# Nanobody variants against a diatom SCP2 domain-containing protein

The target is an SCP2 domain-containing protein from Bacillariophyta.

Target sequence: MSSTSEVFAAMSEAVAGNGGKSLQRKFKQGKVVFTINGDNVYSLDLSSPTDCKVAEGDIFDGKADLQVLCTEEVMGKMINKEIQPQQAFMKGMLKIKGKMNLAMKLTAVLAATRKKLPTSKL

Starting nanobody, numbered sequentially along the chain: EVQLVESGGGLVQAGGSLRLSCAASGFTFSTSLMGWYRQAPGKQRVVVASIYSGDLHWYPDSVKGRFTISRDNAKNTVYLQMNSLKPEDTAVYYCAKKGRFNPNDNHWGQGTQVTVSS

Modelled complex:
Amino acid sequence: MSSTSEVFAAMSEAVAGNGGKSLQRKFKQGKVVFTINGDNVYSLDLSSPTDCKVAEGDIFDGKADLQVLCTEEVMGKMINKEIQPQQAFMKGMLKIKGKMNLAMKLTAVLAATRKKLPTSKL
Amino acid sequence: EVQLVESGGGLVQAGGSLRLSCAASGFTFSTSLMGWYRQAPGKQRVVVASIYSGDLHWYPDSVKGRFTISRDNAKNTVYLQMNSLKPEDTAVYYCAKKGRFNPNDNHWGQGTQVTVSS
């Protein structure tokens, strides 16, 4: 089973090195917090020009540019392109607060994450 | 120092309502992720409501439509309104502030017992 921790480990790998620089250009230095199943919190920091990262918890102390809430199932569906983030948002499956231009670019982060997941876990 | 004090628990008949309160101190309340969790005997502690800054909130399907989380930043208090209570809602209810650097480092209150009789 692709767990939440496995998804965010893949996201961390996706933003390492040149992958993070590519995403950073699309996001123009974004700070994103994900909360999965109302409980598991992860931070994505694309704001550093040299050190993009994923970390457990809210490393921005409530000051993220974008907050994203969904279930583990919905996250998996978005990564597998079974539902687009905009569609999930309109259906109430994905809850978002913050800068909407960053929300519109969430697909790029999810696509990069998908590339780092083993095929057997998709 | 983070302190969380729950109140409002008690014994209630099925179909009834209770409102839990959690008085918070020792941290910047208005920007913190807060939640209500519950733990029935012999079971894991599970989330039943979460709230971010503003009105962003989350509920599992088991309580959606029956439970409402809210916060009052002027009083540093988070609330849980529980309606249409069922015997399976019987548990100790905990207020939590989510950990900043490690999700296993949540700060917890002492808990308040909710007992729902049939």

All structures and binding effects here are computed rather than measured, with each outcome reflecting how a structure prediction model judges the interface.

## The binder's CDR2 and position 99 of CDR3

What does Tyr52His/Gly99Tyr do to the starting nanobody?

Prediction: Computed affinity stays about the same. The variant puts a smaller, more polar ring in CDR2 and adds a bulky one in CDR3. Neither it nor the starting design can be placed reliably on the target, so contacts cannot explain the result. The starting design remains the baseline, the best design so far, on which each new variant is built and against which it is judged.

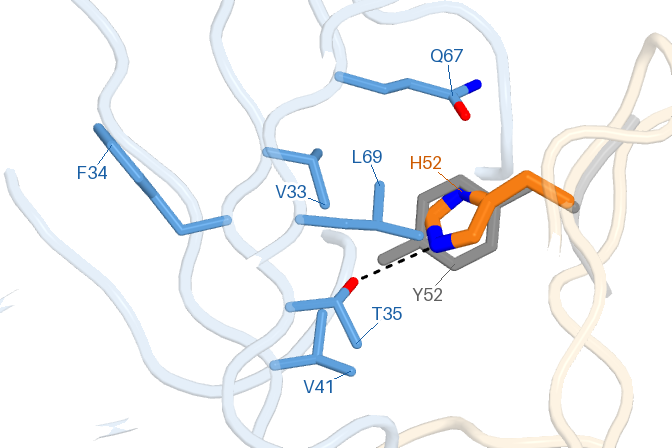
Tyr52His with target residues including Val33, Thr35, Val41 and Leu69; the old side chain is gray, the new one orange and the target's residues blue. Here and below, any dashes link polar atoms that lie close in one sampled model; only those that persist from model to model count as bonds in the text.

How does Trp58His fare?

Prediction: Modelled affinity falls. Histidine keeps an aromatic ring at this CDR2 position but offers much less nonpolar surface than tryptophan. That loss may matter, although there is no dependable bound structure in which to check it. Trp58 stays.

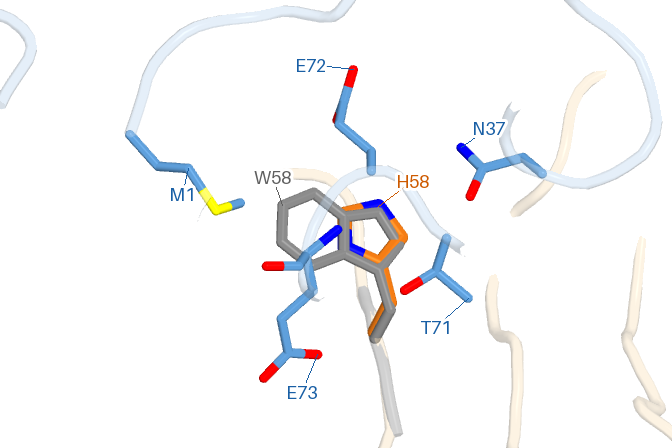
Trp58His in an overlay, with target residues including Asn37, Thr71 and Glu72.

What happens with Leu56His, also in CDR2?

Prediction: Expected affinity drops. A branched hydrocarbon side chain gives way to a polar ring, which could be harder to bury. The binding geometry is uncertain before and after, so no particular contact accounts for the drop, and the baseline keeps Leu56.

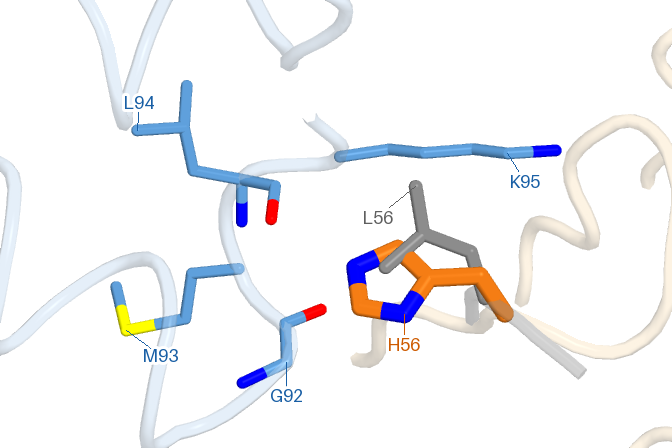
Leu56His in an overlay, with target Gly92, Met93, Leu94 and Lys95.

What about Leu56Asp at the same position?

Prediction: This mutation also lowers computed affinity and is set aside. Aspartate is short, negatively charged and costly to remove from water. The complex is still unresolved, but the two replacements together suggest that binder position 56 prefers a nonpolar side chain.

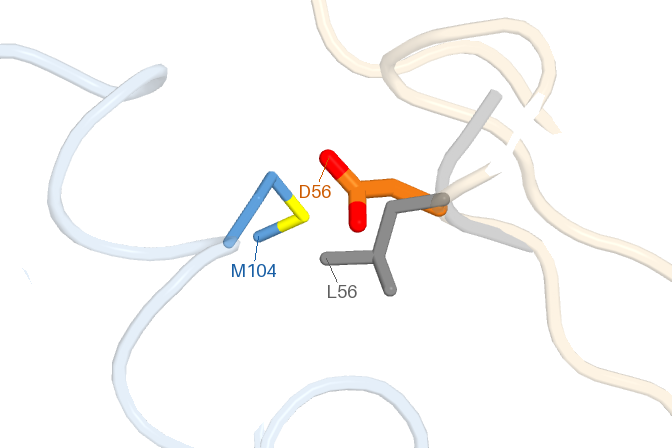
Leu56Asp in an overlay, with target Met104.

How does His57Tyr, one residue along, compare?

Prediction: Modelled affinity rises. The nanobody now takes up a defined position on the target, where its Tyr57 makes a backbone hydrogen bond to target Lys95. A backbone bond does not itself require tyrosine, so the larger ring may help indirectly, perhaps by settling CDR2 against this target strand. His57Tyr is carried forward into the baseline.

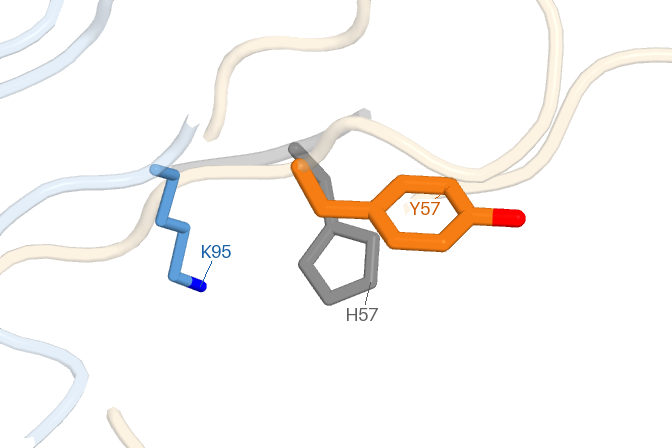
His57Tyr with target Lys95.

What is the effect of Asp55Gly/Gly99Asp?

Prediction: Expected affinity falls sharply. In the baseline, binder Asp55 only grazes target Lys97, and binder Gly99 lightly brushes target Gly57 and Asp58. The variant loses that defined arrangement. A new carboxylate near target Asp58 could be repelled, and glycine could loosen CDR2, but the two effects cannot be separated. Neither mutation is kept.

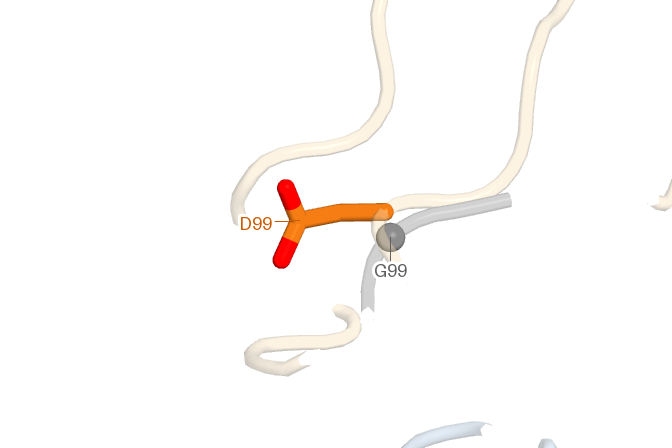
Gly99Asp, with no target residue near enough to be drawn.

## CDR2 against the target's strands and Gly38 loop

What follows from Ser50Phe/Leu56Trp?

Prediction: There is a large fall in computed affinity. Binder Ser50 ordinarily hydrogen-bonds to the backbone of target Gly38, while binder Leu56 rests against target Gln67, Leu69, Lys95 and Lys97. With both aromatic replacements, no reliable complex emerges. Crowding is plausible at either site, and this pair alone cannot show which matters. The baseline is unchanged.

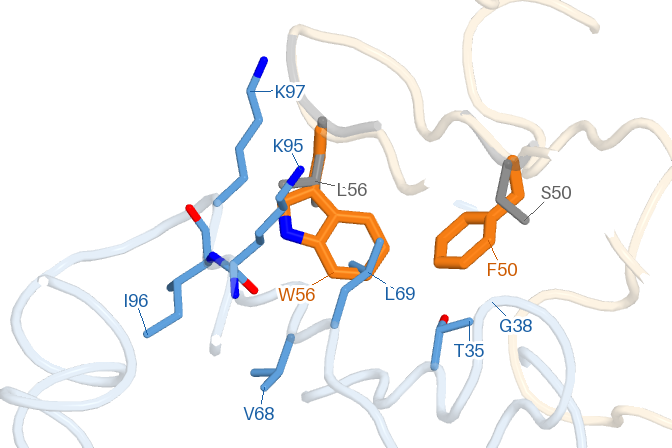
Ser50Phe/Leu56Trp in an overlay, with target residues including Gly38, Leu69, Lys95 and Lys97.

How does the interface respond to Trp58Gln?

Prediction: Modelled affinity drops steeply. The binder's Trp58 lies against Asn37 and Gly38 in a target loop, and with glutamine the nanobody's placement becomes uncertain. Glycine leaves the loop's backbone exposed, offering a surface that a flat ring probably covers better than a flexible amide does. Glutamine is not adopted.

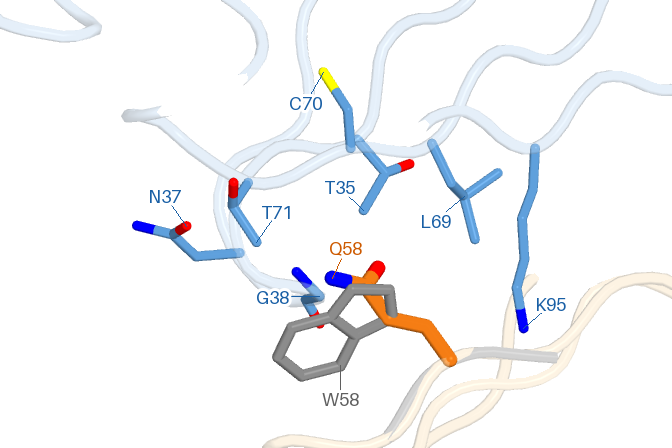
Trp58Gln in an overlay, with target residues including Asn37, Gly38 and Leu69.

What does Ser50Arg do?

Prediction: Expected affinity is far lower. Serine's small hydroxyl reaches the backbone of target Gly38, whereas the arginine variant has no clear binding orientation. Arginine can also donate hydrogen bonds, but it is probably too long for such a close approach. Ser50 stays.

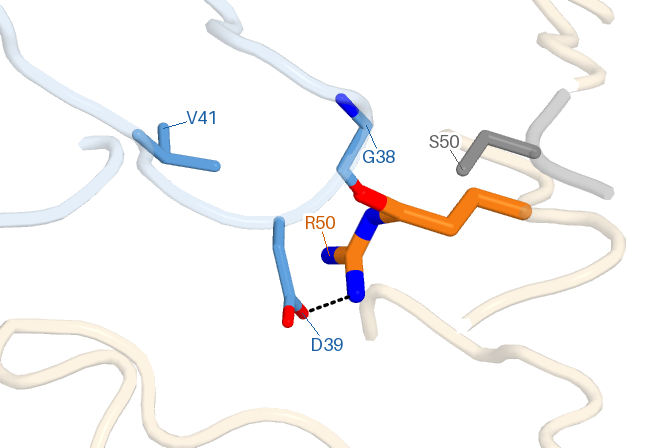
Ser50Arg with target Gly38, Asp39 and Val41.

And Ser50Phe on its own?

Prediction: Computed affinity falls heavily, and the baseline stands. Phenylalanine has no hydroxyl to offer target Gly38, and the complex again becomes ill-defined. Both bulky replacements point to a need for a small residue at binder position 50. Because this mutation alone causes a large loss, the earlier Ser50Phe/Leu56Trp result says little about tryptophan at 56.

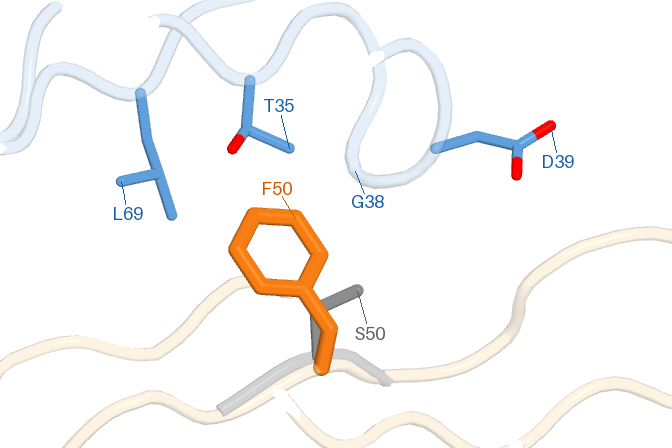
Ser50Phe in an overlay, with target Thr35, Gly38, Asp39 and Leu69.

Where does Asp55Ser leave the design?

Prediction: Modelled affinity is essentially unchanged. Serine, like the aspartate it replaces, makes only glancing contact with target Lys97. Although an acid near a lysine might look important, the charge appears to add little at this edge of the interface. The baseline retains Asp55.

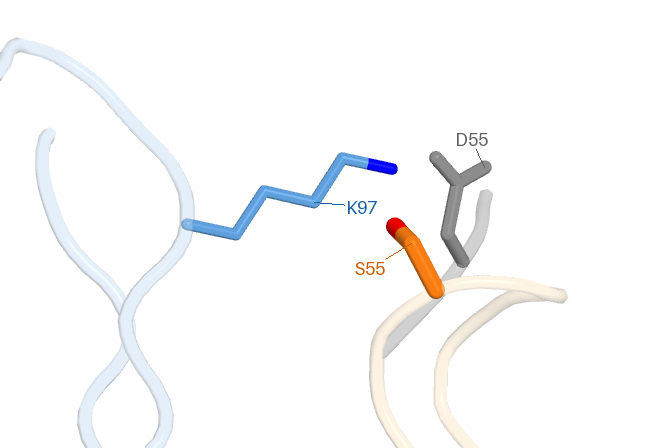
Asp55Ser with target Lys97.

## CDR3 and CDR2 at the target's loops

What comes of Phe101Tyr in CDR3?

Prediction: Expected affinity holds about level. The binder's Phe101 just brushes target Glu56, while tyrosine, with its added hydroxyl, settles against target Ile59. A ring is a reasonable partner for that hydrophobic side chain, but the altered contact brings no clear benefit. Phe101 remains.

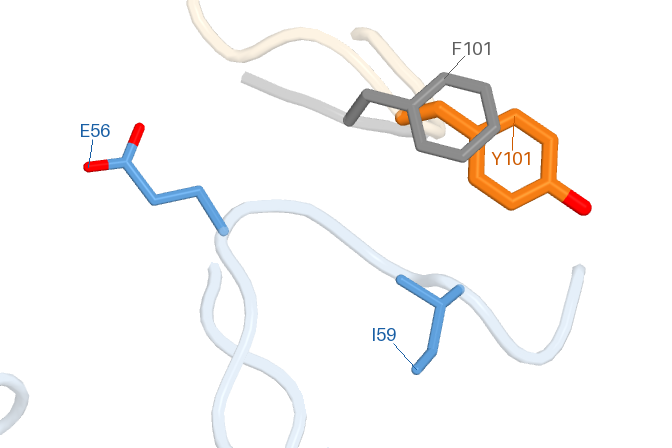
Phe101Tyr with target Glu56 and Ile59.

How does Trp58Tyr in CDR2 compare with the baseline?

Prediction: Computed affinity rises. Tyrosine preserves the packing against target Asn37 and Gly38 and also reaches target Leu69. Next door, binder Tyr57 loses its backbone hydrogen bond to target Lys95 and lies against that residue instead. The likely reading is that tyrosine keeps a broad aromatic face while allowing CDR2 a somewhat better fit. Trp58Tyr joins His57Tyr in the baseline.

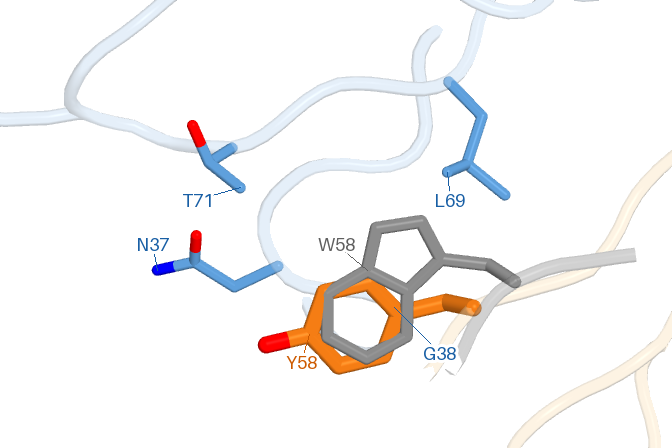
Trp58Tyr with target Asn37, Gly38, Leu69 and Thr71.

What happens with Arg100Tyr in CDR3?

Prediction: Modelled affinity falls a long way. Binder Arg100 pairs backbone to backbone with target Asp58, hydrogen-bonds to the backbone of target Ile59, and lies against target Asp61, forming a salt bridge with it. The tyrosine variant cannot be positioned with confidence. This acidic loop seems to need arginine's reach, positive charge and hydrogen-bond donors, so Arg100 stays.

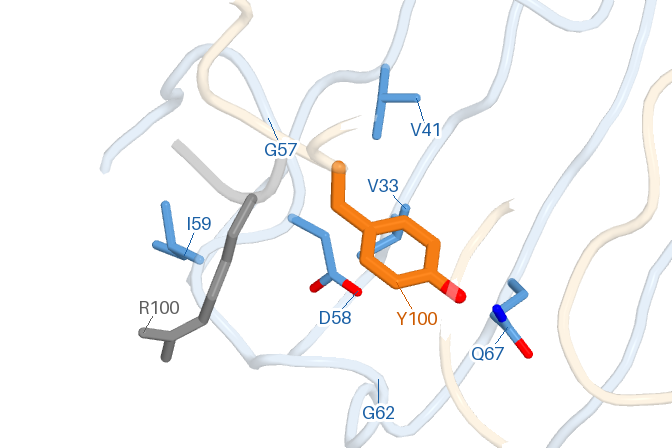
Arg100Tyr in an overlay, with target residues including Gly57, Asp58, Ile59 and Gly62.

What is the result of Tyr58Arg?

Prediction: Expected affinity declines sharply. The tyrosine ring covers target Asn37, Gly38 and Leu69, while arginine leaves the binding mode unsettled. None of those target residues offers a negative charge, so a flexible cation probably gains nothing to offset the lost ring. The baseline keeps Tyr58.

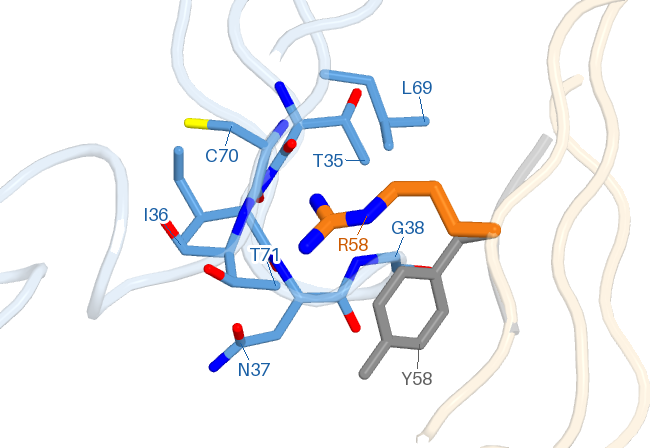
Tyr58Arg in an overlay, with target residues including Asn37, Gly38 and Leu69.

How does Ser53Asp/Tyr58Val fare?

Prediction: The pair greatly lowers computed affinity and is not kept. Binder Ser53 only skims target Lys97, whereas Tyr58 sits against target Asn37, Gly38 and Leu69. The variant yields no trustworthy contacts. Valine may be too short to cover that patch, consistent with the other results at 58, but the new aspartate could also contribute.

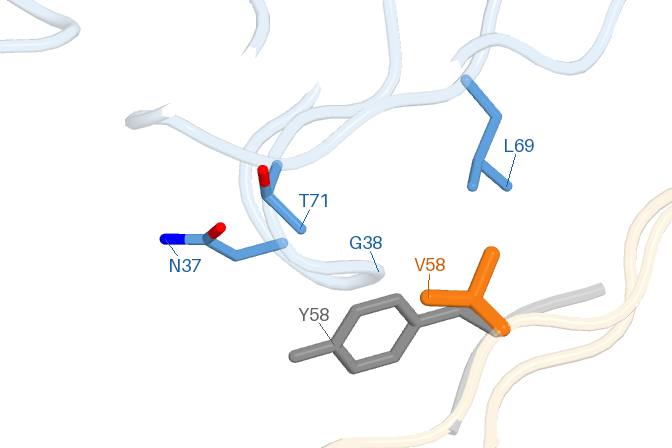
Tyr58Val in an overlay, with target Asn37, Gly38, Leu69 and Thr71.

## The target's strands around Lys95 and Asp39

What does Leu56Tyr/Lys98His do?

Prediction: Modelled affinity drops far below the baseline's. Binder Leu56 nestles against target Gln67, Leu69 and Lys95. In CDR3, Lys98 lies against target Asp39, forming a salt bridge with its side chain and a hydrogen bond to its backbone. The variant has no dependable placement. Histidine is shorter than lysine and mostly uncharged, and tyrosine may crowd the leucine site, so either could be responsible. Neither is carried forward.

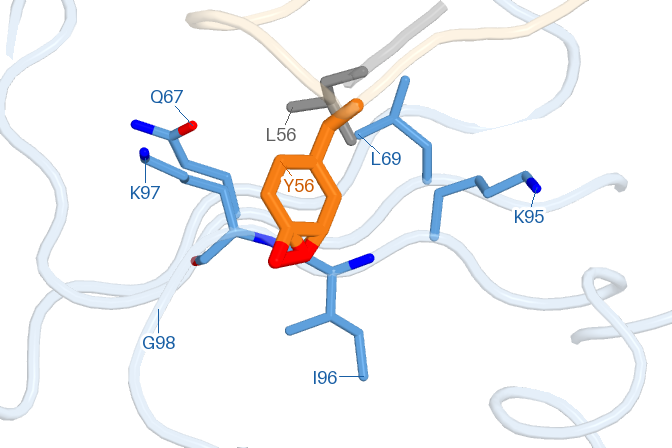
Leu56Tyr with target residues including Gln67, Leu69, Lys95 and Lys97.

What about Leu56Glu?

Prediction: Expected affinity falls steeply. Leucine's contacts with target Gln67, Leu69 and Lys95 give way to an uncertain complex. Nearby target lysines might seem to invite an acid, but lysine also has a long hydrocarbon stem that suits nonpolar packing. Together with the histidine and aspartate variants, this suggests that the site favors hydrophobic contact. Leu56 stays.

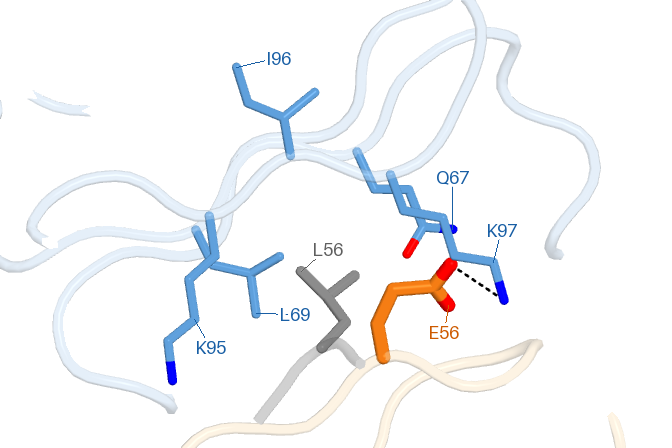
Leu56Glu with target Gln67, Leu69, Lys95, Ile96 and Lys97.

How does Asn102Gly/Pro103Lys in CDR3 compare?

Prediction: Computed affinity rises. Binder Pro103 rests against target Glu56, whereas Lys103 forms a salt bridge with target Asp39 and a hydrogen bond to target Asn40. Binder Asn102 has no consistent partner, and its replacement, Gly102, lightly touches target Glu56 and Gly57. Meanwhile, binder Phe101 loses the packing against target Ile59 that it has in the current baseline. The added charge pair is a plausible source of the gain, with glycine perhaps helping the loop turn, but neither mutation is tested alone. Both enter the baseline.

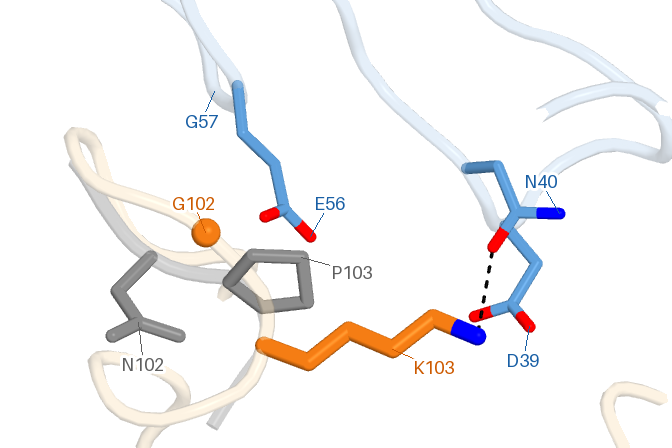
Asn102Gly/Pro103Lys with target Asp39, Asn40, Glu56 and Gly57.

## The whole interface

The best design overall is His57Tyr/Trp58Tyr/Asn102Gly/Pro103Lys. Its predicted affinity is far above that of the starting nanobody, and its interface is modelled with moderate confidence.

Its sequence: EVQLVESGGGLVQAGGSLRLSCAASGFTFSTSLMGWYRQAPGKQRVVVASIYSGDLYYYPDSVKGRFTISRDNAKNTVYLQMNSLKPEDTAVYYCAKKGRFGKNDNHWGQGTQVTVSS

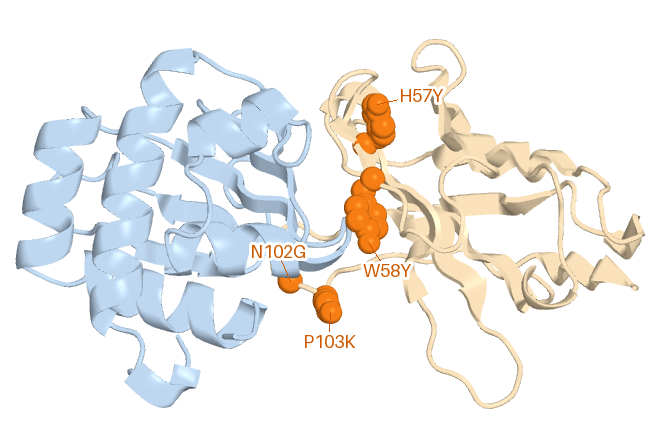
The final complex, with the target pale blue, the binder pale orange and side chains that differ from the start as orange spheres.

The predictions favor a binder that brings positive charges to the target's acidic residues. In CDR3, Arg100 holds the target loop from Asp58 to Asp61, while Lys98 and Lys103 converge on target Asp39. The binder's framework also meets Asp39, through a hydrogen bond from Tyr37 and packing from both Tyr37 and Val47. The evidence is most direct for Arg100, since the lysine positions change only alongside other mutations and the framework is untested. Lys103 is best kept together with Gly102.

In CDR2, the predictions favor uncharged side chains that fit closely: a small serine at 50 to bond with the backbone of target Gly38, leucine at 56 against the target strands bearing Gln67 and Lys95, tyrosine at 57 against target Lys95, and tyrosine at 58 across target Asn37, Gly38 and Leu69. Binder positions 55 and 101 each tolerate the one modest change tried there alone.

They disfavor bulk at binder position 50, polar or acidic replacements at 56, histidine, glutamine or arginine at 58, and exchanging the arginine at 100 for an uncharged ring.